Side-chain choices for a minibinder against a HAD family hydrolase

The surface that the binder covers on this HAD family hydrolase from Bacillota is formed mainly by two helical stretches and the loop between them. One stretch is polar, offering histidine, glutamine and serine. The other sets lysines beside a patch of glycine, alanine and leucine, and a loop from much later in the chain borders the site.

Target sequence: MIKAVFFDFDETLQDRTAAFERYMDGFFARFFPGVTGGELEEKKHQMRQSGNGGYVDRVKWYKGLIALWHWTDAPAAEALAEHYDRTFGDCCVIFPDAVPMLQALRKKGIVTGVITNGPSYLQNHKMDESGLRPYLDLVVVSGDVGVHKPDPALFLYACDKVQLPPADCMYVGDHPVNDIAGALSAGMQAVRMNWGWFKDQDLRADVPVIGKVSDVLQYV

Starting binder, 86 residues: MSEKEKLISAALTNGRAFLFFVKEGDPEAAKIYYDNLVRLAKKMTDDDFKEVIDKDPSLKELMEFLQNPDNHTDEKFKKFYERAKQ

A model of the two together, with the target as the first chain:
């Protein structure tokens, strides 16, 4: 019997793909205000493709973009990365079924939480802007703990905080390694959110796959 | 953009990022873009590889390497990286 469900935030509770589009609108308005039309669309595509769904080091990502665009008067890559970390959370887009699903879990007496990788400020800013905190019993950010998914220690930390054995806990996420392999290595049950950058990649026959986060209710 | 145009643009972008990080001596960053290129290569036809090379000849060796699925491994990444770095 599942007694707790933990979620990844990005591409599981948040439509990070949509949030990233909002971020790019602000980015280009600030740094490339005269760029429009086909040139704008090409730069956005390059930014999407080089960003690897958010799984690239931010400073390295911007170094690559500066080079790709021959951006001769660019801010330092570190300043661009800090701008990203300070502003991305303002772009938050929550899946419409997330809150009803969390309420349904609570009504069943199931503990709910988030386990998310990322810097402390960035991920906590996302959580603050999401409006989801009142519906969650625990939020674990890897940057607050000093350990990252897929290391089982982060998952075990979350299970310990809610005083449940990992076998009674389920993790829902979109990343085949960080989320699924990580949760399984900690002894948790796992459900794959098939969304975003990793959609249709590395699906496992032994792990349920869902297309929207509220479908997790079928497995509790 | 058509699905083919998106695929070609993605391969160009990831290929250029890969070579940038090879030149920077950053194998961890280069690996990220290599893995993306492997995923793209699995969707690309021989004509798609040719089109990428035609658009950016500096990617010729990389595209020809990725056309062979036997090269889609971590060991083959390391071999290509060390060769391209020199």
């Amino acid at each position: 019997m599942i007694k707790a469900v933990f979620f990844d935030f990005d591409e599981t509770l948040q439509d990070r793909t949509a949030a990233f589009e909002r971020y790019m609108d602000g980015f280009f308005a600030r740094f490339f205000p005269g760029v429009t039309g086909g040139e704008l669309e090409e730069k956005k595509h390059q930014m999407r493709q080089s960003g690897n769904g958010g799984y690239v080091d931010r400073v390295k990502w911007y170094k690559g973009l500066i080079a790709l665009w021959h951006w001769t008067d660019a801010p330092a890559a570190e300043a661009l990365a800090e701008h990203y970390d300070r502003t991305f959370g303002d772009c938050c887009v929550i899946f419409p079924d997330a809150v009803p699903m969390l309420q349904a879990l609570r009504k069943k007496g199931i503990v709910t939480g988030v386990i998310t990788n990322g810097p402390s400020y960035l991920q906590n800013h996302k959580m603050d802007e999401s409006g989801l905190r009142p519906y969650l019993d625990l939020v674990v950010v890897s940057g607050d703990v000093g350990v990252h998914k897929p290391d089982p220690a982060l998952f075990l930390y979350a299970c310990d905080k809610v005083q449940l054995p990992p076998a009674d806990c389920m993790y829902v996420g979109d990343h085949p390694v960080n989320d699924i392999a990580g949760a399984l290595s900690a002894g948790m049950q796992a459900v794959r959110m098939n969304w975003g950058w990793f959609k249709d990649q590395d699906l496992r026959a032994d792990v349920p796959v869902i297309g929207k986060v509220s479908d997790v209710l079928q497995y509790v | 953009m058509s699905e083919k145009e998106k695929l070609i643009s993605a391969a160009l972008t990831n290929g250029r990022a890969f070579l940038f990080f090879v030149k920077e001596g950053d194998p961890e960053a280069a690996k990220i873009y290599y893995d993306n290129l492997v995923r793209l290569a699995k969707k690309m036809t021989d004509d798609d590889f040719k089109e990428v090379i035609d658009k950016d000849p500096s990617l010729k060796e990389l595209m020809e390497f990725l056309q062979n699925p036997d090269n889609h491994t971590d060991e083959k990444f390391k071999k290509f990286y060390e060769r391209a770095k020199q």

All structures here are computed, and whether a mutation helps or hurts binding is likewise a prediction that no experiment has checked.

In the starting model, the binder's first helix lies across both helical stretches, while its second helix meets target residues S50, N52, V56 and Q201. Each trial mutates the incumbent, meaning the best design so far, and is judged against it.

Trial 1 combines S9->Y and R39->F, and scores far below the incumbent. Binder S9, in the first helix, originally hydrogen-bonds to target H45, and binder R39, in the second, lies against target Q201 and hydrogen-bonds to it. The variant cannot be placed reliably on the target, so its new contacts are unknown. Tyrosine may crowd the site and phenylalanine cannot replace arginine's hydrogen bond, but the two effects cannot be separated.

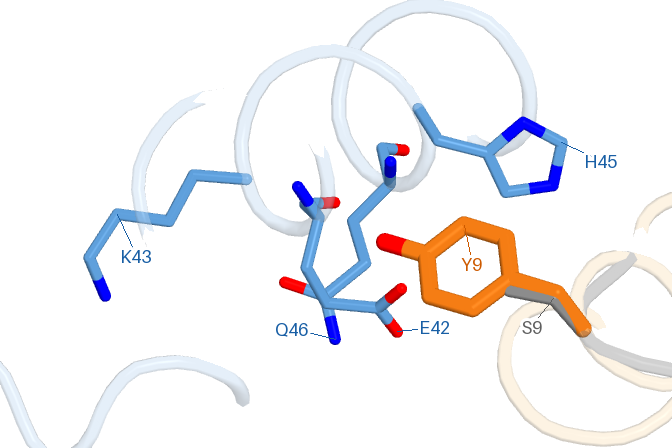
S9->Y is overlaid on the earlier pose near target E42, H45 and Q46, with the old side chain gray, the new one orange and target residues blue. These views use one predicted model apiece and draw its polar contacts as dashes; the text goes by what most predictions agree on, which may be fewer bonds.

Trial 2 makes S9->K and R39->S, which together are expected to reduce affinity greatly. The same links to target H45 and Q201 are at stake, and again no dependable complex emerges. Lysine is much longer than the serine it replaces, while serine probably lacks arginine's reach.

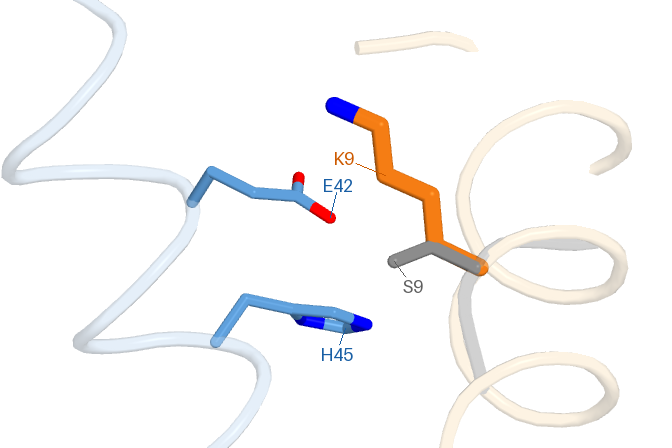
S9->K is superimposed on the earlier pose beside target E42 and H45.

In trial 3, T13->Y with F21->D is strongly disfavored by the calculation. Both positions lie in the binder's first helix, where T13 rests against target Q46 and Q49, and F21 against target K60 and G64. The variant's placement is uncertain. Plausibly, tyrosine adds too much bulk, or aspartate puts a charge where a nonpolar ring had covered the target helix.

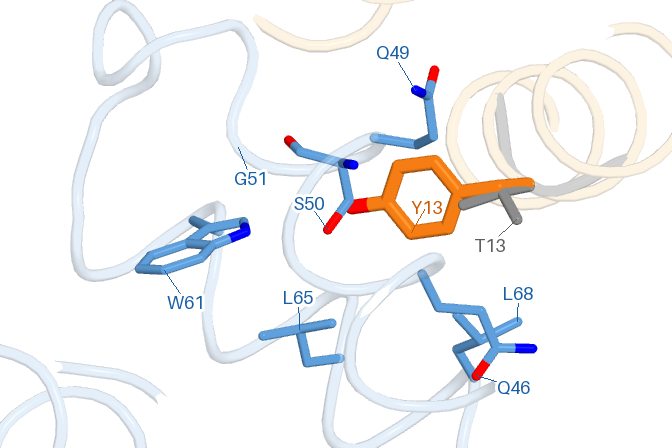
T13->Y is laid onto the earlier pose among target Q46, Q49, S50, W61 and L68.

Trial 4, with A10->G and N36->I, is expected to give a much weaker binder. In the incumbent, binder A10 touches target Q49, and N36 in the second helix hydrogen-bonds to N52 in the target loop. No trustworthy pose shows what replaces these contacts. Glycine tends to destabilize helices and isoleucine has no polar group on its side chain, so either could be responsible.

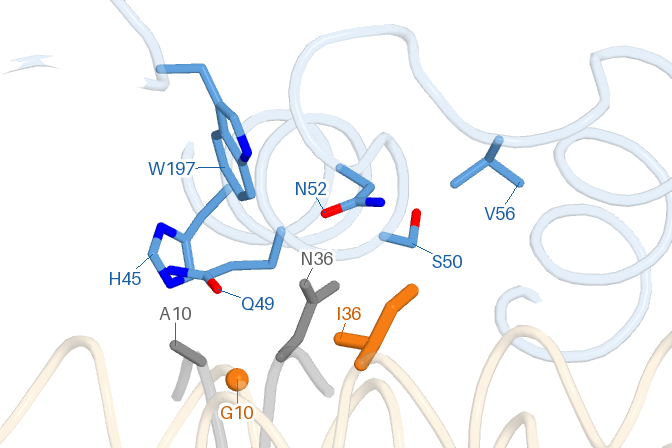
A10->G and N36->I appear with target H45, Q49, N52 and V56.

Trial 5 makes F21->A alone and scores far below the incumbent. Alanine removes the ring that lay on target K60 and G64, and the model no longer settles on a binding arrangement. Because alanine suits helices well, lost packing is a likelier cause than a damaged fold. A glycine such as G64 leaves the target's backbone exposed, and it often takes a large side chain to reach down and cover it.

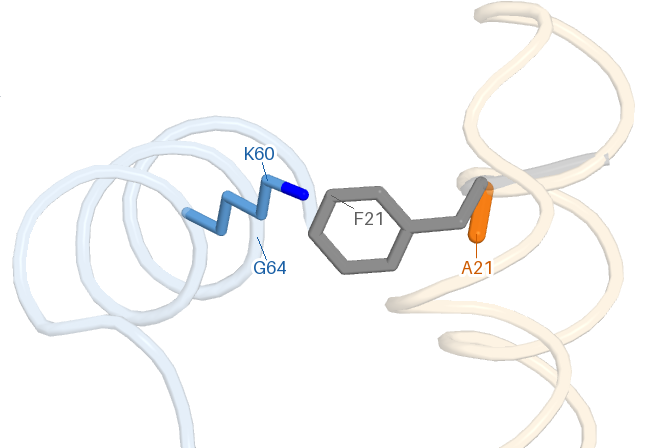
F21->A is overlaid on the earlier pose opposite target K60 and G64.

In trial 6, S9->N is expected to reduce affinity sharply. Asparagine could in principle hydrogen-bond to target H45 as serine does, yet the variant has no well-defined position on the target. Tyrosine, lysine and asparagine are all larger than serine, which suggests limited room here, although only this trial isolates the position.

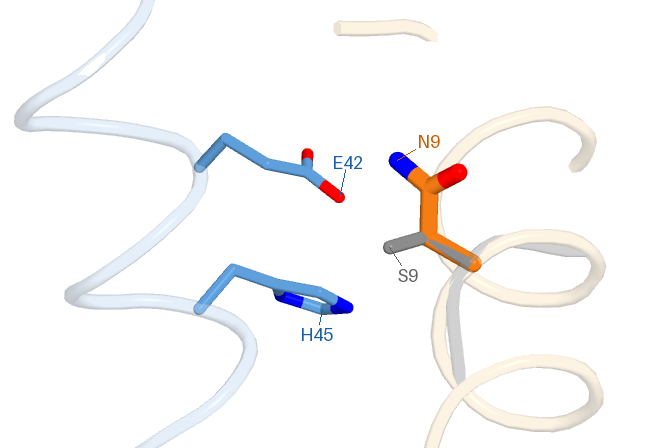
S9->N is set on the earlier pose next to target E42 and H45.

Trial 7 pairs F20->N with N36->A, and the calculation strongly disfavors the result. Binder F20, in the first helix, covers target K63, G64 and A67, where small residues and the hydrocarbon part of a lysine suit an aromatic ring. Asparagine is smaller and polar, and alanine at 36 gives up the hydrogen bond to target N52. With no reliable model of the complex, both remain suspects.

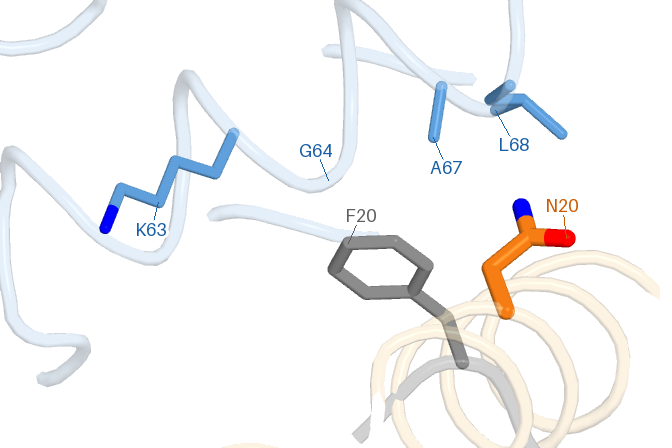
F20->N is shown with target K63, G64, A67 and L68.

Trial 8 introduces T13->W and N36->D, and scores far below the incumbent. Its contacts cannot be assigned with confidence. Tryptophan, like tyrosine earlier, may be too large for threonine's place against target Q46 and Q49. Aspartate keeps asparagine's shape opposite target N52, but adds a charge and loses the ability to donate a hydrogen bond.

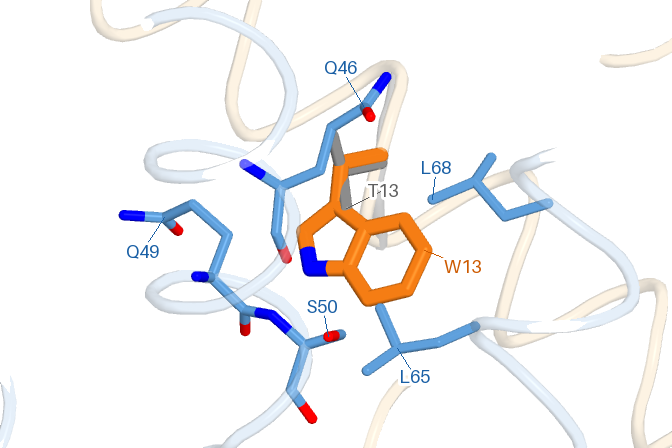
T13->W is superimposed on the earlier pose near target Q46, Q49, S50 and L68.

In trial 9, I32->L scores about level with the incumbent and is not carried forward. Isoleucine, in the binder's second helix, touches target N52 and V56, whereas leucine keeps only V56. Elsewhere, the backbone of binder K6 gains a hydrogen bond to target H45, binder N14 gains one to the backbone of target Q49, and binder S9 loses its bond to H45. The gains and losses may offset each other. They also hint that the earlier results at position 9 involve more than that particular bond.

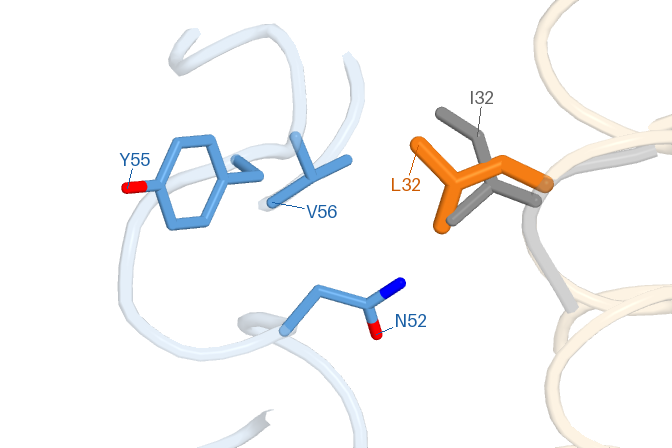
I32->L is drawn beside target N52, Y55 and V56.

Trial 10, with F20->S and N36->Q, is expected to yield a far weaker binder. Serine cannot cover target K63, G64 and A67 as the ring does. Glutamine retains the amide that bonded to target N52, but holds it one carbon farther out. The predicted complex is too uncertain to show whether that conservative mutation adds to the damage.

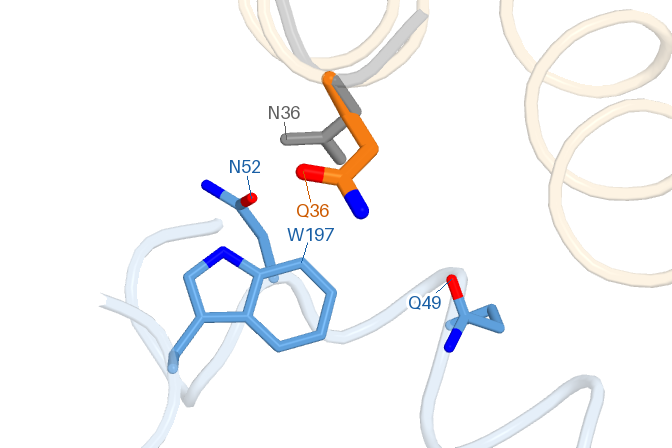
N36->Q is laid onto the earlier pose with target Q49, N52 and W197.

In trial 11, F21->S plus R39->D is heavily disfavored by the calculation. The binder loses its ring over target K60 and G64, and a short acidic side chain replaces the arginine that reached target Q201. No credible pose results. Given trial 5, removing the ring could be enough, so this says little about position 39.

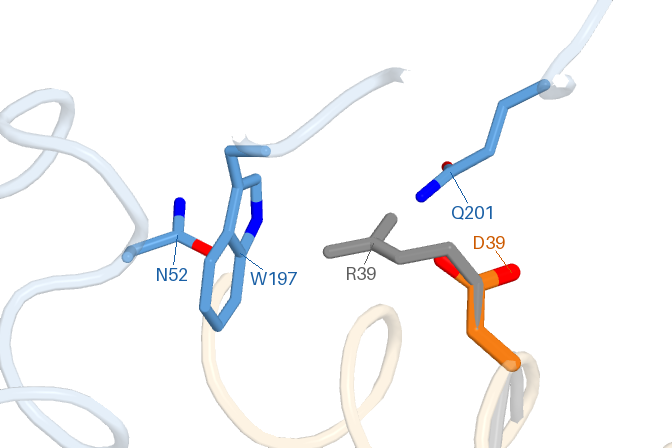
R39->D is overlaid on the earlier pose near target N52, W197 and Q201.

Trial 12 makes D26->H, which is expected to reduce affinity greatly. Binder D26 sits in the loop between the first two helices and forms a salt bridge with target K60. Histidine is bulkier and has no negative charge, and the variant cannot be positioned with any certainty. Since this is a single mutation, it is reasonable to infer that the charge pair helps anchor the binder.

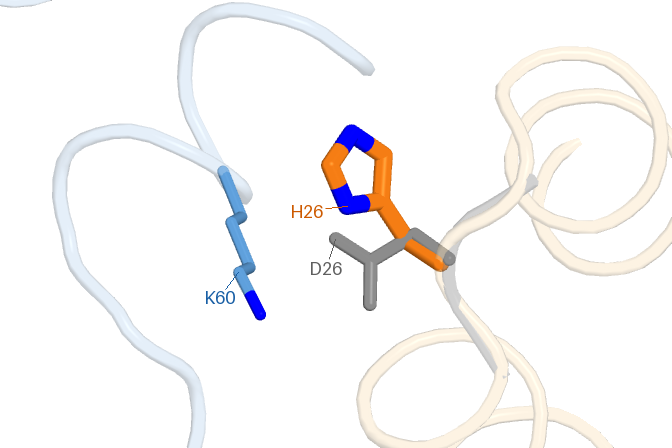
D26->H is placed on the earlier pose beside target K60.

Trial 13 combines F20->N with F21->Y and scores far below the incumbent. The two original rings together cover target K60, K63, G64 and A67, and the variant's contacts are unresolved. F20->N is the more drastic chemical change and also appears in trial 7, but neither trial tests it alone.

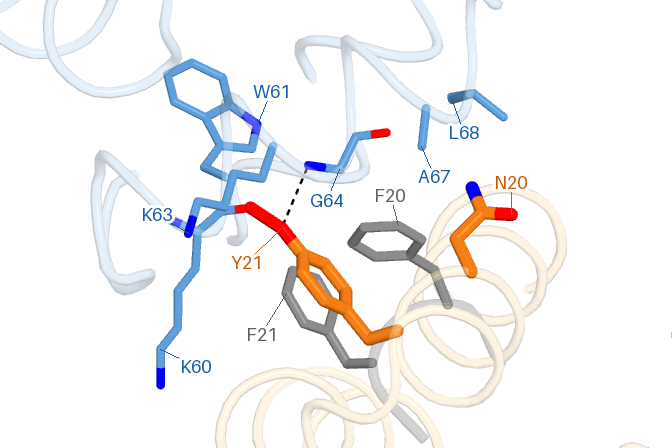
F20->N and F21->Y appear with target K60, K63, G64 and A67.

In trial 14, A10->S scores above the incumbent. Serine keeps alanine's packing against target Q49 and adds hydrogen bonds to both Q49 and target H45, while binder S9 gives up its bond to H45. A hydroxyl adds little bulk, and here it seems to satisfy polar neighbors that a methyl group cannot. This variant becomes the incumbent, so S10 is carried forward.

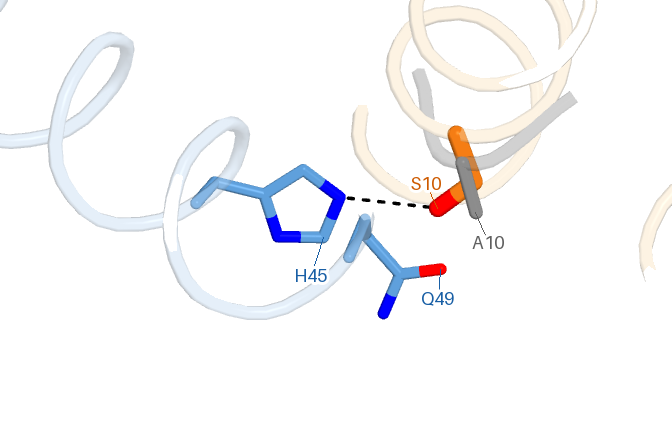
A10->S is shown with target H45 and Q49.

Trial 15 adds A17->M and F21->Y, and the pair is expected to enhance affinity greatly. Binder A17, in the first helix, has no consistent contact with the target, whereas methionine reaches target S50 and G64. Its flexible nonpolar chain probably fills a gap between the two helical stretches. Tyrosine keeps the ring's contact with target K60 and adds a hydrogen bond to that residue's backbone.

Both mutations pass into the new incumbent, and neither can take the credit alone. Still, F21->Y is evidently compatible with a favorable prediction, which points to F20->N as the likelier problem in trial 13.

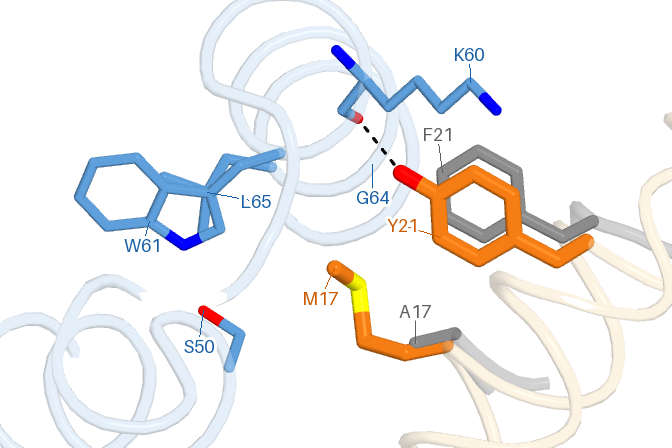
A17->M and F21->Y are drawn among target S50, K60, W61, G64 and L65.

Trial 16, S2->T, is expected to leave affinity essentially unchanged. The position lies in a loop at the binder's amino terminus, where neither serine nor threonine keeps in contact with the target. The incumbent stays.

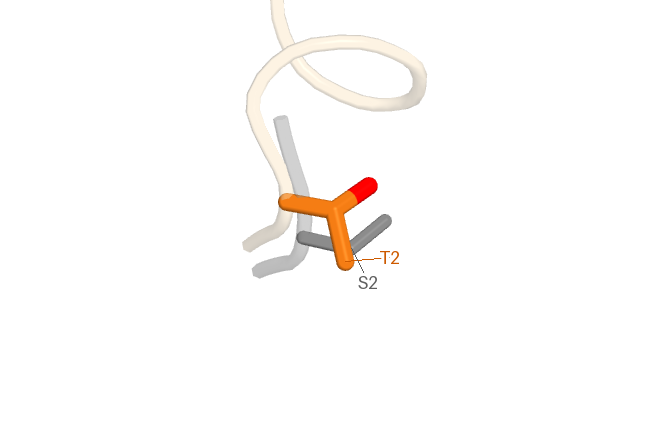
S2->T is shown with no target residue near enough to draw.

In trial 17, F80->I is neither favored nor disfavored by the calculation. Neither side chain engages the target steadily from this spot in the binder's fifth helix, which probably explains the indifference. The mutation is not kept.

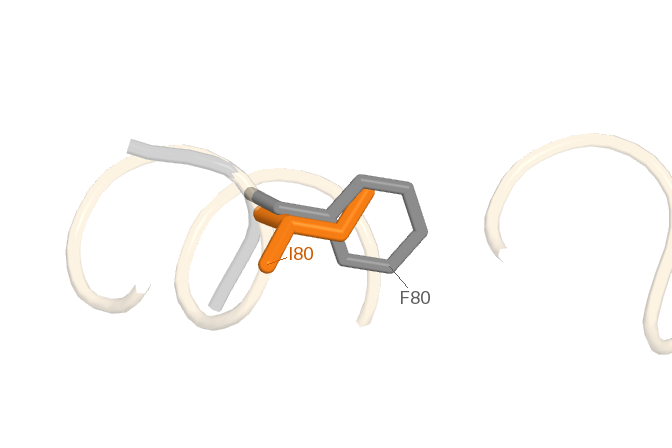
F80->I is shown without target residues, as none lies close by.

The best design of the series is the one from trial 15. It carries A10->S, A17->M and F21->Y, scores far above the start, and has a confidently modelled interface.

Final sequence: MSEKEKLISSALTNGRMFLFYVKEGDPEAAKIYYDNLVRLAKKMTDDDFKEVIDKDPSLKELMEFLQNPDNHTDEKFKKFYERAKQ

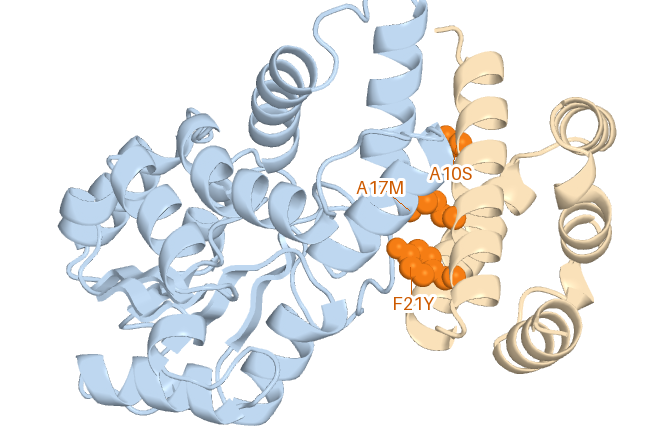
The whole final complex has the target in pale blue, the binder in pale orange and the side chains that differ from the start as orange spheres.

Against this target, the predictions favor a first helix that runs from small polar side chains to large, mostly nonpolar ones. At the polar end of the final model, binder S9 hydrogen-bonds to target E42, S10 bonds to target H45 and Q49, and T13 rests on target Q46, while binder M1 and K6 lie against H45. Farther along, the favored combination is methionine at 17 spanning target S50 and G64, phenylalanine at 20 over target K63, G64 and A67, and tyrosine at 21 on target K60. An acidic residue at binder position 26 pairs with that same lysine.

In the second helix, the calculation accepts isoleucine or leucine at 32 against target V56. Binder N36 keeps its hydrogen bond to target N52, though it is only ever mutated alongside another residue. Binder Y33 and R16 contact target S50 and L68 respectively but are untested, and the case for R39 is weak, since its contact with target Q201 is absent from the final model.

The predictions most clearly disfavor enlarging residue 9, stripping the ring from 21 and replacing the acid at 26. On the less direct evidence of paired mutations, they also disfavor glycine at 10, bulky aromatics at 13, small polar residues at 20 and replacements for asparagine at 36.